# Changes to an antibody Fv against ribosomal protein uS17

The surface covered by this antibody Fv was a stretch of β-strands and a lysine-rich loop on small ribosomal subunit protein uS17 from the Microgenomates group. It was largely basic, with some hydrophobic and acidic side chains. Every structure and binding effect described here was computed, not measured.

Target: MKRSQSMNKKEKGIVGEVVSTKGTKTVIIEVTRLYRHPLYKKQIRRTGRLAVHNESMELVVGDKIMVVATRPLSRTKHYKVSKKLI

Starting Fv: VH: QVELVQSGAEVKKPGESLKISCKGSGYTFTDYLIGWVRQAPGKGLEWMGIINPKNGSTRYSPSFQGQVTISADKSISTAYLQWSSLKASDTAMYYCARFIISAGEETADYWGQGTLVTVSS VL: DIALTQPASVSGSPGQSITISCTGTSSDVDGFDYVSWYQQHPGKAPKLMIYEVSKRPSGVSNRFSGSKSGNTASLTISGLQAEDEADYYCSSDDDRTDDLVFGGGTKLTVL

Modelled complex:
Amino acid sequence: MKRSQSMNKKEKGIVGEVVSTKGTKTVIIEVTRLYRHPLYKKQIRRTGRLAVHNESMELVVGDKIMVVATRPLSRTKHYKVSKKLI
Amino acid sequence: QVELVQSGAEVKKPGESLKISCKGSGYTFTDYLIGWVRQAPGKGLEWMGIINPKNGSTRYSPSFQGQVTISADKSISTAYLQWSSLKASDTAMYYCARFIISAGEETADYWGQGTLVTVSS
Amino acid sequence: DIALTQPASVSGSPGQSITISCTGTSSDVDGFDYVSWYQQHPGKAPKLMIYEVSKRPSGVSNRFSGSKSGNTASLTISGLQAEDEADYYCSSDDDRTDDLVFGGGTKLTVL
């Protein structure tokens, strides 16, 4: 655990796509994960939604953003917007 | 099957305009990015820029900012690369590619066949 | 911006293992975290061989492996075959701008 974290410095955040900007200082992103199933050895696509704190960045639905961990701001809001990627 | 099909080869003179195309099929076009890569004859690959077809946002390499325009028409799953005034130095093979961003890294997982652009007097 | 330096050429005989290096150079940036590798045969589009340093896409032979130590990434091809003769490019994002950068390319010759 400790050694793998120190080797991958760019893994500070999660990449997702904005799917809702309706909340005050909250955006909802969709995160798609690909992982190799340990028994079947093939890639599996998983998609989930995450509520993310957006202090002041101007975002629209469809934006690709990076979010980073932050202290809990609510029951479900443990991430904040770091930057807009495209 | 994911496929990117580019428009055919072009022979142009300096000063002419040009718009080449890249049509994606076999996937949801707006879920992925499209990037353009130049390869001059006998030379290496050069990233030119990228577009998010869902929102129309672009990012350009500093070497190509202001030199080309990248656009997309998501209703026909097509991305474009265009010049307003070609130069002889624009002679190259131009690839489109589908890009994903994972952990902040841009990776081109599927490539078009390339469009050869020749600009000569 | 980050520059990615590759040797201009490498060669090997069938059955050997060879390694192609990709060294990130930047004045102030420690952003060479992830590397992808592409194979390009003459007259063909590039093909993704390795992403995220060491991951292989589906359909890429396990003879191709990637690794990284410090600012140098390596593509290793074991059991070299004639069809491996191609140009190989590394790529990485510039950490400051997120622009993609390709290395200059390495021509692999199979003797």

Numbering is sequential along each chain, with no antibody scheme applied. Initially, heavy-chain Leu33, Ile50, Asn52 and Ser57 surrounded the target's terminal Ile86, while light-chain aspartates paired with target lysines.

## Heavy-chain Asn52→Gly

With Asn52→Gly, predicted binding became far worse than in the starting design. This CDR-H2 asparagine had rested against target Ile86 and hydrogen-bonded to the backbone of target Gly62 and Ile86. The mutant could not be placed reliably, plausibly because glycine removed those side-chain contacts and loosened the loop.

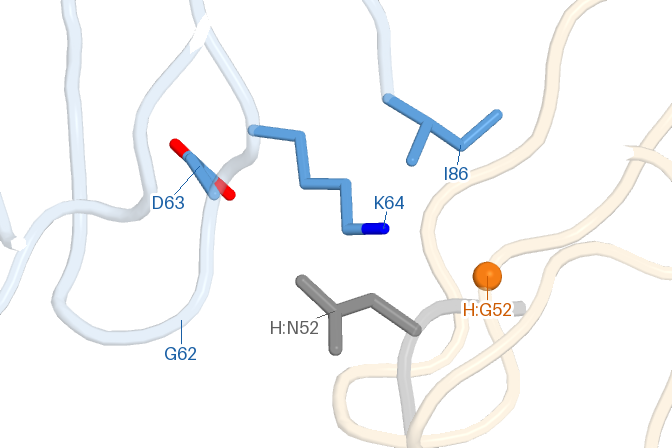
Heavy-chain Asn52→Gly, with the old residue gray, the new one orange, and target Gly62, Asp63, Lys64 and Ile86 blue. In every panel, a dashed line is a polar contact in that particular model; the description keeps to bonds found in a majority of the models.

## Heavy-chain Lys54→Tyr + light-chain Asp98→Leu

This pair shifted predicted binding sharply for the worse. Heavy-chain Lys54 had formed a salt bridge with target Glu17, and light-chain Asp98 another with target Lys83. Neutral replacements could keep neither, though which loss mattered more was unresolved.

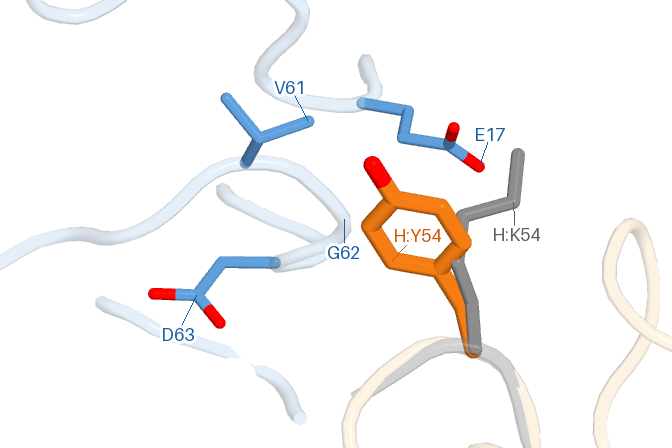
Heavy-chain Lys54→Tyr, overlaid on the earlier pose, with target Glu17 and Gly62.

## Heavy-chain Ser57→Ala + Thr58→Ile + Ala103→Ser

This mutant was predicted to bind about as tightly as the starting design and was not kept. Although the pose moved, heavy-chain Ala57 still lay against target Ile86, suggesting that the serine hydroxyl was dispensable. Before and after, heavy-chain residue 58 only grazed target Ile86, and residue 103 target Val15 and Met66.

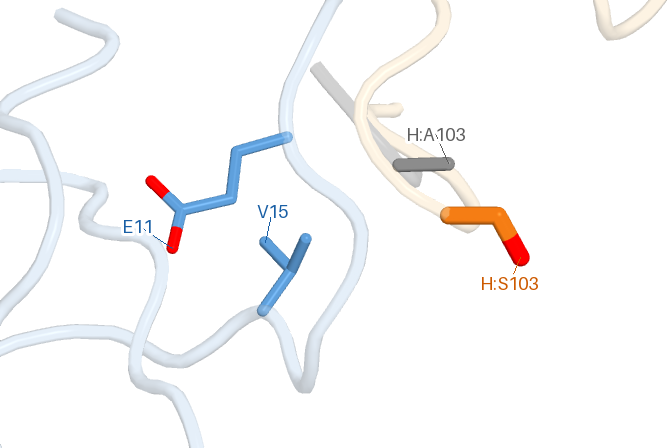
Heavy-chain Ala103→Ser with target Glu11 and Val15.

## Heavy-chain Leu33→Ile + Asn52→Ile

When both isoleucines were introduced, the modelled complex was far weaker. Both original residues had contacted target Ile86. An isoleucine side chain cannot reproduce asparagine's hydrogen bonds, and its branching may also have fitted poorly in place of leucine.

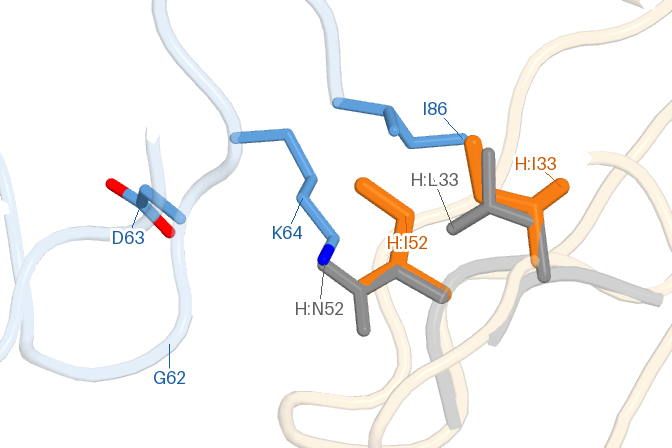
Heavy-chain Leu33→Ile + Asn52→Ile, overlaid on the earlier pose, with target Gly62, Lys64 and Ile86.

## Heavy-chain Asn55→Tyr

As for Asn55→Tyr, predicted binding got much worse. The asparagine had sat against target Gly62, hydrogen-bonding to target Asp63 and the Ile86 backbone. No dependable pose emerged, but a large ring probably could not fit this compact polar network.

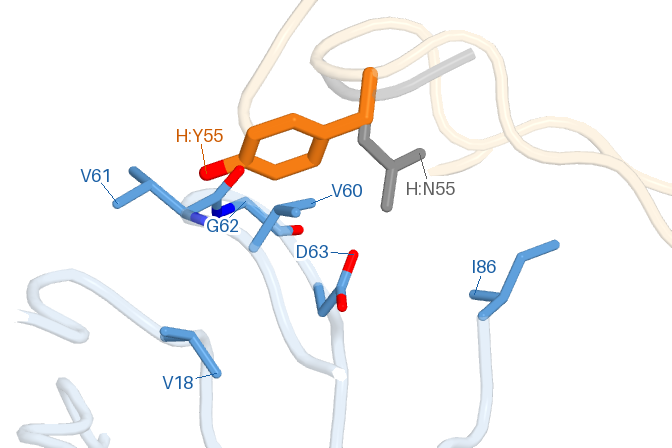
Heavy-chain Asn55→Tyr, overlaid on the earlier pose, with target Gly62, Asp63 and Ile86.

## Heavy-chain Lys54→Asp + Phe99→Ile + Ala103→Ser

Placed in the starting design, these changes shifted computed binding very unfavorably. Aspartate put a negative charge where lysine had paired with target Glu17, making repulsion a likely cause. Heavy-chain Ala103 was peripheral, and Phe99 had no persistent target contact, though it might have supported CDR-H3.

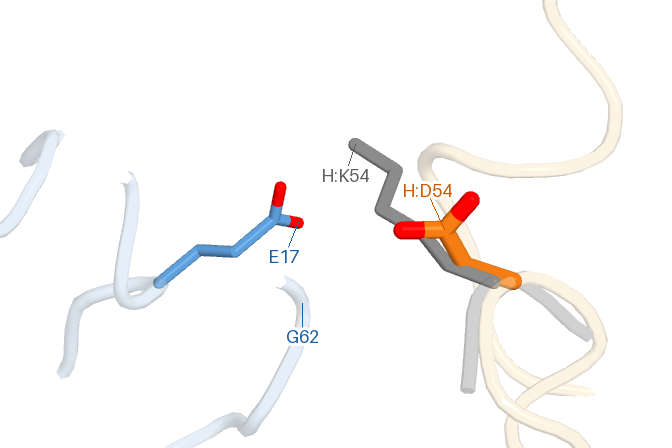
Heavy-chain Lys54→Asp, overlaid on the earlier pose, with target Glu17 and Gly62.

## Heavy-chain Ser57→Ala + Ala103→Ser + light-chain Asp30→Gly

The predicted affinity of this mutant roughly matched that of the starting design, which was retained. The pose shifted, but heavy-chain Ala57 still met target Ile86, and Ser103 brushed target Val15 and Met66. Light-chain residue 30 made no lasting contact in either form, so there was apparently little to lose.

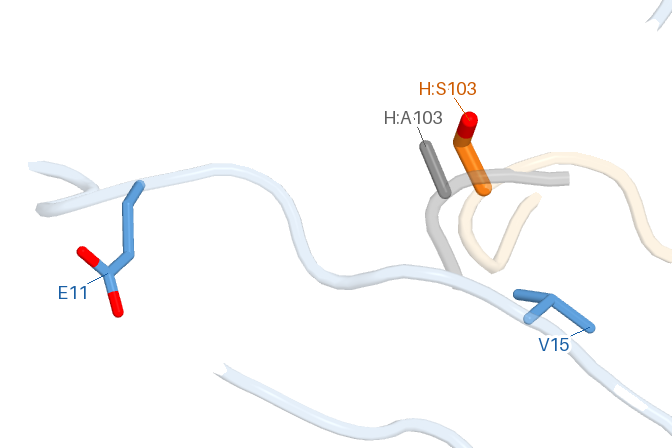
Heavy-chain Ala103→Ser beside target Glu11 and Val15.

## Heavy-chain Lys54→Asp + Ser57→Ala + light-chain Asp93→Thr

Once these changes were made, the predicted complex was much weaker. Heavy-chain Ser57→Ala had been tolerated in other combinations, and light-chain Asp93 had no stable target partner. Suspicion again fell on the charge reversal opposite target Glu17, though it was not isolated.

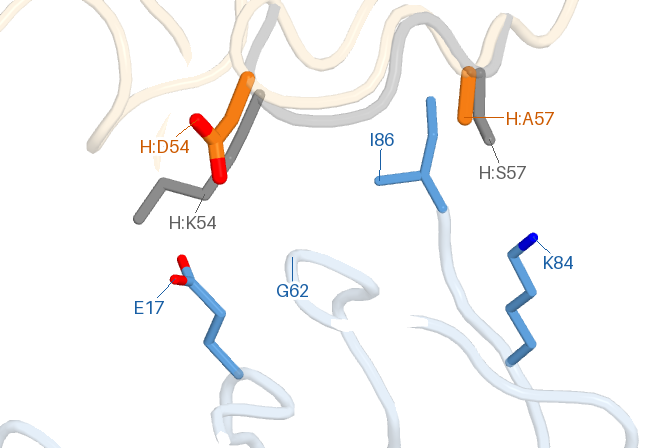
Heavy-chain Lys54→Asp + Ser57→Ala, overlaid on the earlier pose, with target Glu17 and Ile86.

## Heavy-chain Asn52→Phe

For Asn52→Phe, computed binding fell steeply. Phenylalanine offered hydrophobic surface to target Ile86, but its ring could not replace the hydrogen bonds to the target backbone. Since glycine had also fared badly, the position seemed to need the amide's particular size and polarity.

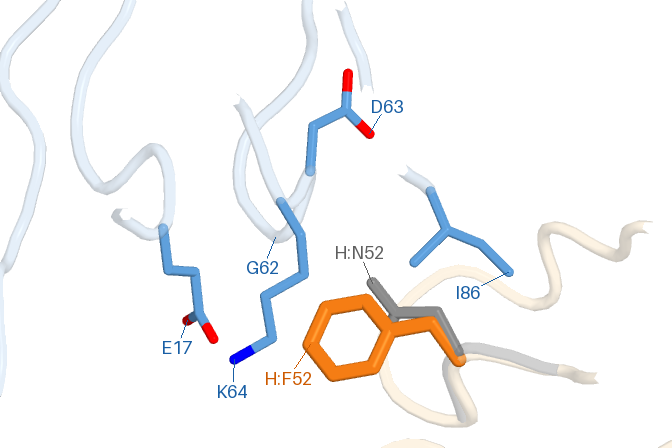
Heavy-chain Asn52→Phe, overlaid on the earlier pose, with target Gly62, Asp63 and Ile86.

## Heavy-chain Ile101→Val + light-chain Asp30→Asn

These changes moved predicted binding unfavorably, though less severely than the earlier losses. Heavy-chain Ile101 had nestled against target Val15 and Leu85, whereas light-chain Asp30 had no regular partner. The shorter valine may have covered that hydrophobic patch less well, but the pose was too uncertain to tell.

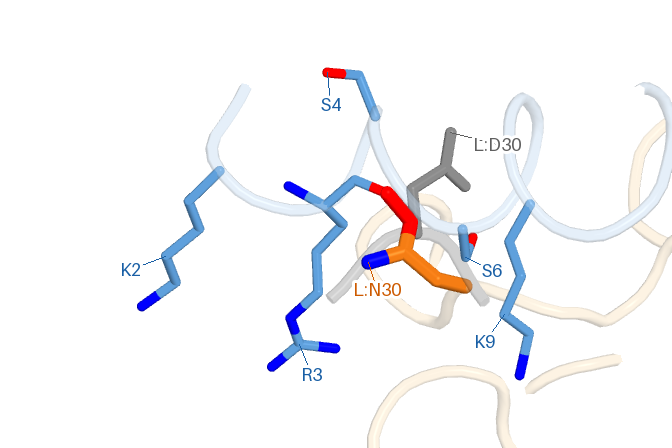
Light-chain Asp30→Asn with target Lys2, Arg3 and Lys9.

## Heavy-chain Asp31→Asn + Ile50→Asp + Gly104→Leu

This mutant was expected to bind far less tightly than the starting design. Heavy-chain Ile50 had pressed against target Ile86, where burying a carboxylate would probably be costly. Heavy-chain Asp31 had only skimmed target Arg45 and Lys64, and Gly104 target Val15 and Met66, but lost charge or added bulk could have contributed.

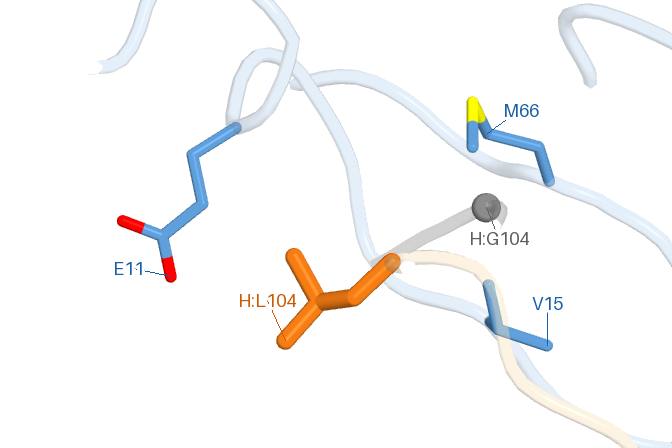
Heavy-chain Gly104→Leu, overlaid on the earlier pose, with target Glu11, Val15 and Met66.

## Light-chain Asp33→Gln + Tyr51→Asn

When this pair was introduced, the modelled complex was about as tight as before, and the starting design stayed. In a shifted pose, the glutamine kept a glancing contact with target Lys10 and also brushed Lys12. Light-chain framework residue 51 had no consistent contact either way, so no substantial interaction seemed to be at stake.

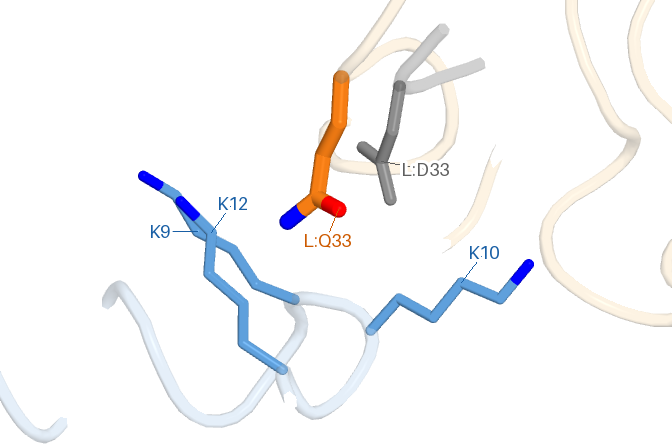
Light-chain Asp33→Gln with target Lys9, Lys10 and Lys12.

## Light-chain Ser58→Asp + Asp95→Tyr

With these changes, predicted binding improved, and the mutant became the best design so far. Light-chain Asp58 formed a salt bridge with target Arg36, where serine had lacked a partner. Light-chain Tyr95 gave up the bridge to target Lys10 and only grazed it.

The pose shifted, and heavy-chain Glu105 paired with target Lys10, and heavy-chain Asp31 with target Arg45. Heavy-chain Asn52 lost its hold on target Ile86, while Asn55 traded a hydrogen bond to that residue's backbone for one to the backbone of target Val61. The new charge pairs may have outweighed the losses, but neither change was tested alone.

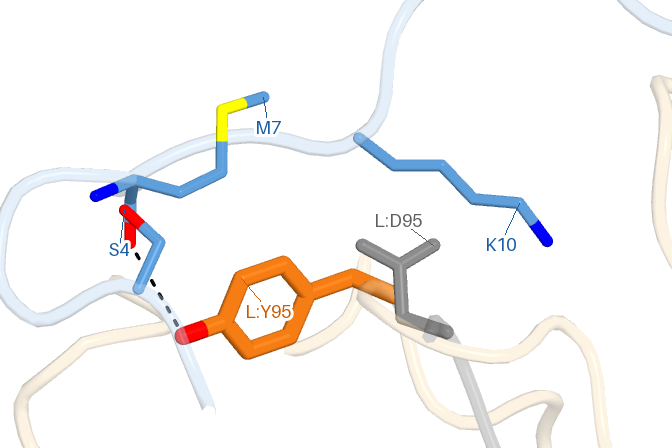
Light-chain Asp95→Tyr with target Ser4, Met7 and Lys10.

## Heavy-chain Tyr32→Asp + Ile100→Met + light-chain Arg56→Asn

Placed in the best design so far, these changes shifted predicted binding favorably and were carried forward. None of the old residues had engaged the target consistently. Heavy-chain Asp32 took over the salt bridge to target Arg45 from Asp31, heavy-chain Met100 brushed target Leu34, and light-chain Asn56 made a backbone hydrogen bond to target Gln43.

In the heavy chain, Asn52 regained target Ile86 and Asp31 made a backbone hydrogen bond to target Lys64, while Asn55 lost target Val61 and Ile101 lost target Lys64. A more negative binder plausibly suited this basic surface, although no single change could be credited.

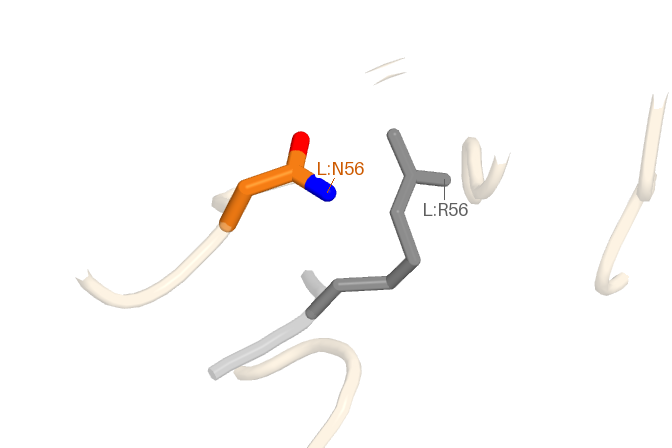
Light-chain Arg56→Asn, with no target residue near enough to be drawn.

## Heavy-chain Asn52→Tyr + Ser57→Ile + light-chain Lys55→Gln

This mutant was predicted to bind much less tightly than the best design so far and was dropped. Tyrosine removed the amide that had held the backbone of target Gly62 and Ile86, and both larger heavy-chain residues may have crowded Ile86. Light-chain Lys55 had made no sustained contact.

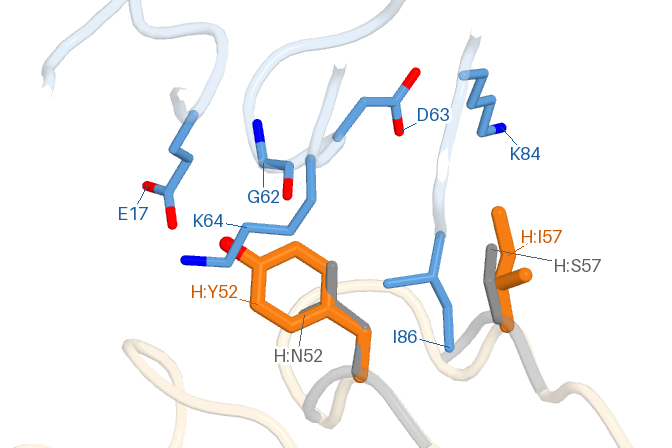
Heavy-chain Asn52→Tyr + Ser57→Ile, overlaid on the earlier pose, with target Gly62, Lys84 and Ile86.

## Heavy-chain Ser102→Met

When Ser102→Met was introduced, the predicted complex was tighter, and the change was kept. Serine had lacked a stable contact, whereas methionine lay against target Leu34. The added hydrophobic contact probably outweighed the loss of a backbone hydrogen bond from heavy-chain Gly104 to target Lys10.

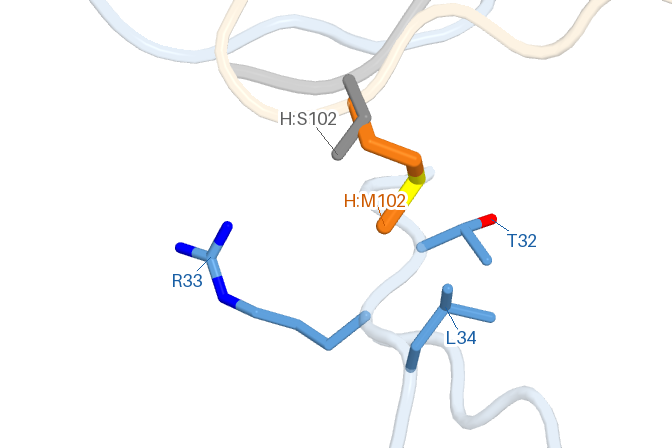
Heavy-chain Ser102→Met with target Thr32, Arg33 and Leu34.

## The resulting design and the target's preferences

The overall best design carried heavy-chain Tyr32→Asp + Ile100→Met + Ser102→Met and light-chain Arg56→Asn + Ser58→Asp + Asp95→Tyr. Its predicted binding was far better than at the start, with moderate confidence in the interface.

Final Fv: VH: QVELVQSGAEVKKPGESLKISCKGSGYTFTDDLIGWVRQAPGKGLEWMGIINPKNGSTRYSPSFQGQVTISADKSISTAYLQWSSLKASDTAMYYCARFMIMAGEETADYWGQGTLVTVSS VL: DIALTQPASVSGSPGQSITISCTGTSSDVDGFDYVSWYQQHPGKAPKLMIYEVSKNPDGVSNRFSGSKSGNTASLTISGLQAEDEADYYCSSDDYRTDDLVFGGGTKLTVL

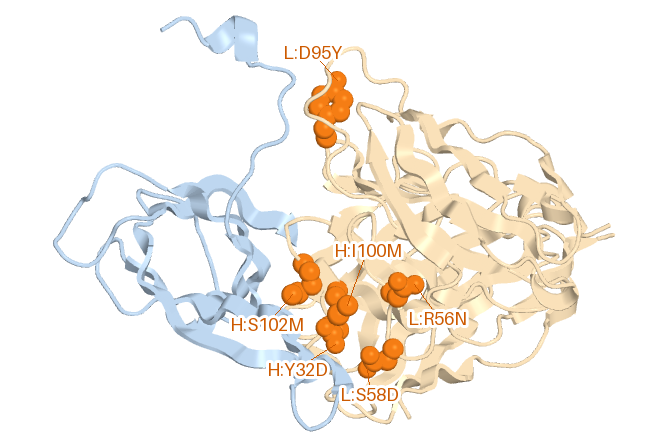
The whole final complex, with the target pale blue, the binder pale orange and the changed side chains as orange spheres.

The predictions favored enclosing target Ile86 with hydrophobic heavy-chain Leu33 and Ile50 and a small residue at 57. Alongside these, they favored heavy-chain Asn52 and Asn55 for hydrogen bonds to the target backbone, and positive heavy-chain Lys54 opposite target Glu17. In CDR-H3, nonpolar Ile101 suited target Val15 and Leu85, and Met102 suited target Leu34, the only gain traced to a single change.

Around that core, the models favored carboxylates: heavy-chain Asp32 facing target Arg45, and light-chain Asp58 and Asp98 facing target Arg36 and Lys83. Light-chain Asp30, Asp33 and Tyr51, seemingly dispensable earlier, ended up engaging target Lys9, Lys12 and Gln43 respectively, so their tolerance may not carry over. The predictions argued most directly against replacing heavy-chain Asn52 or putting a ring at 55. From combined changes only, they also discouraged losing the positive charge at heavy-chain 54, adding a charge at 50 or shortening 101.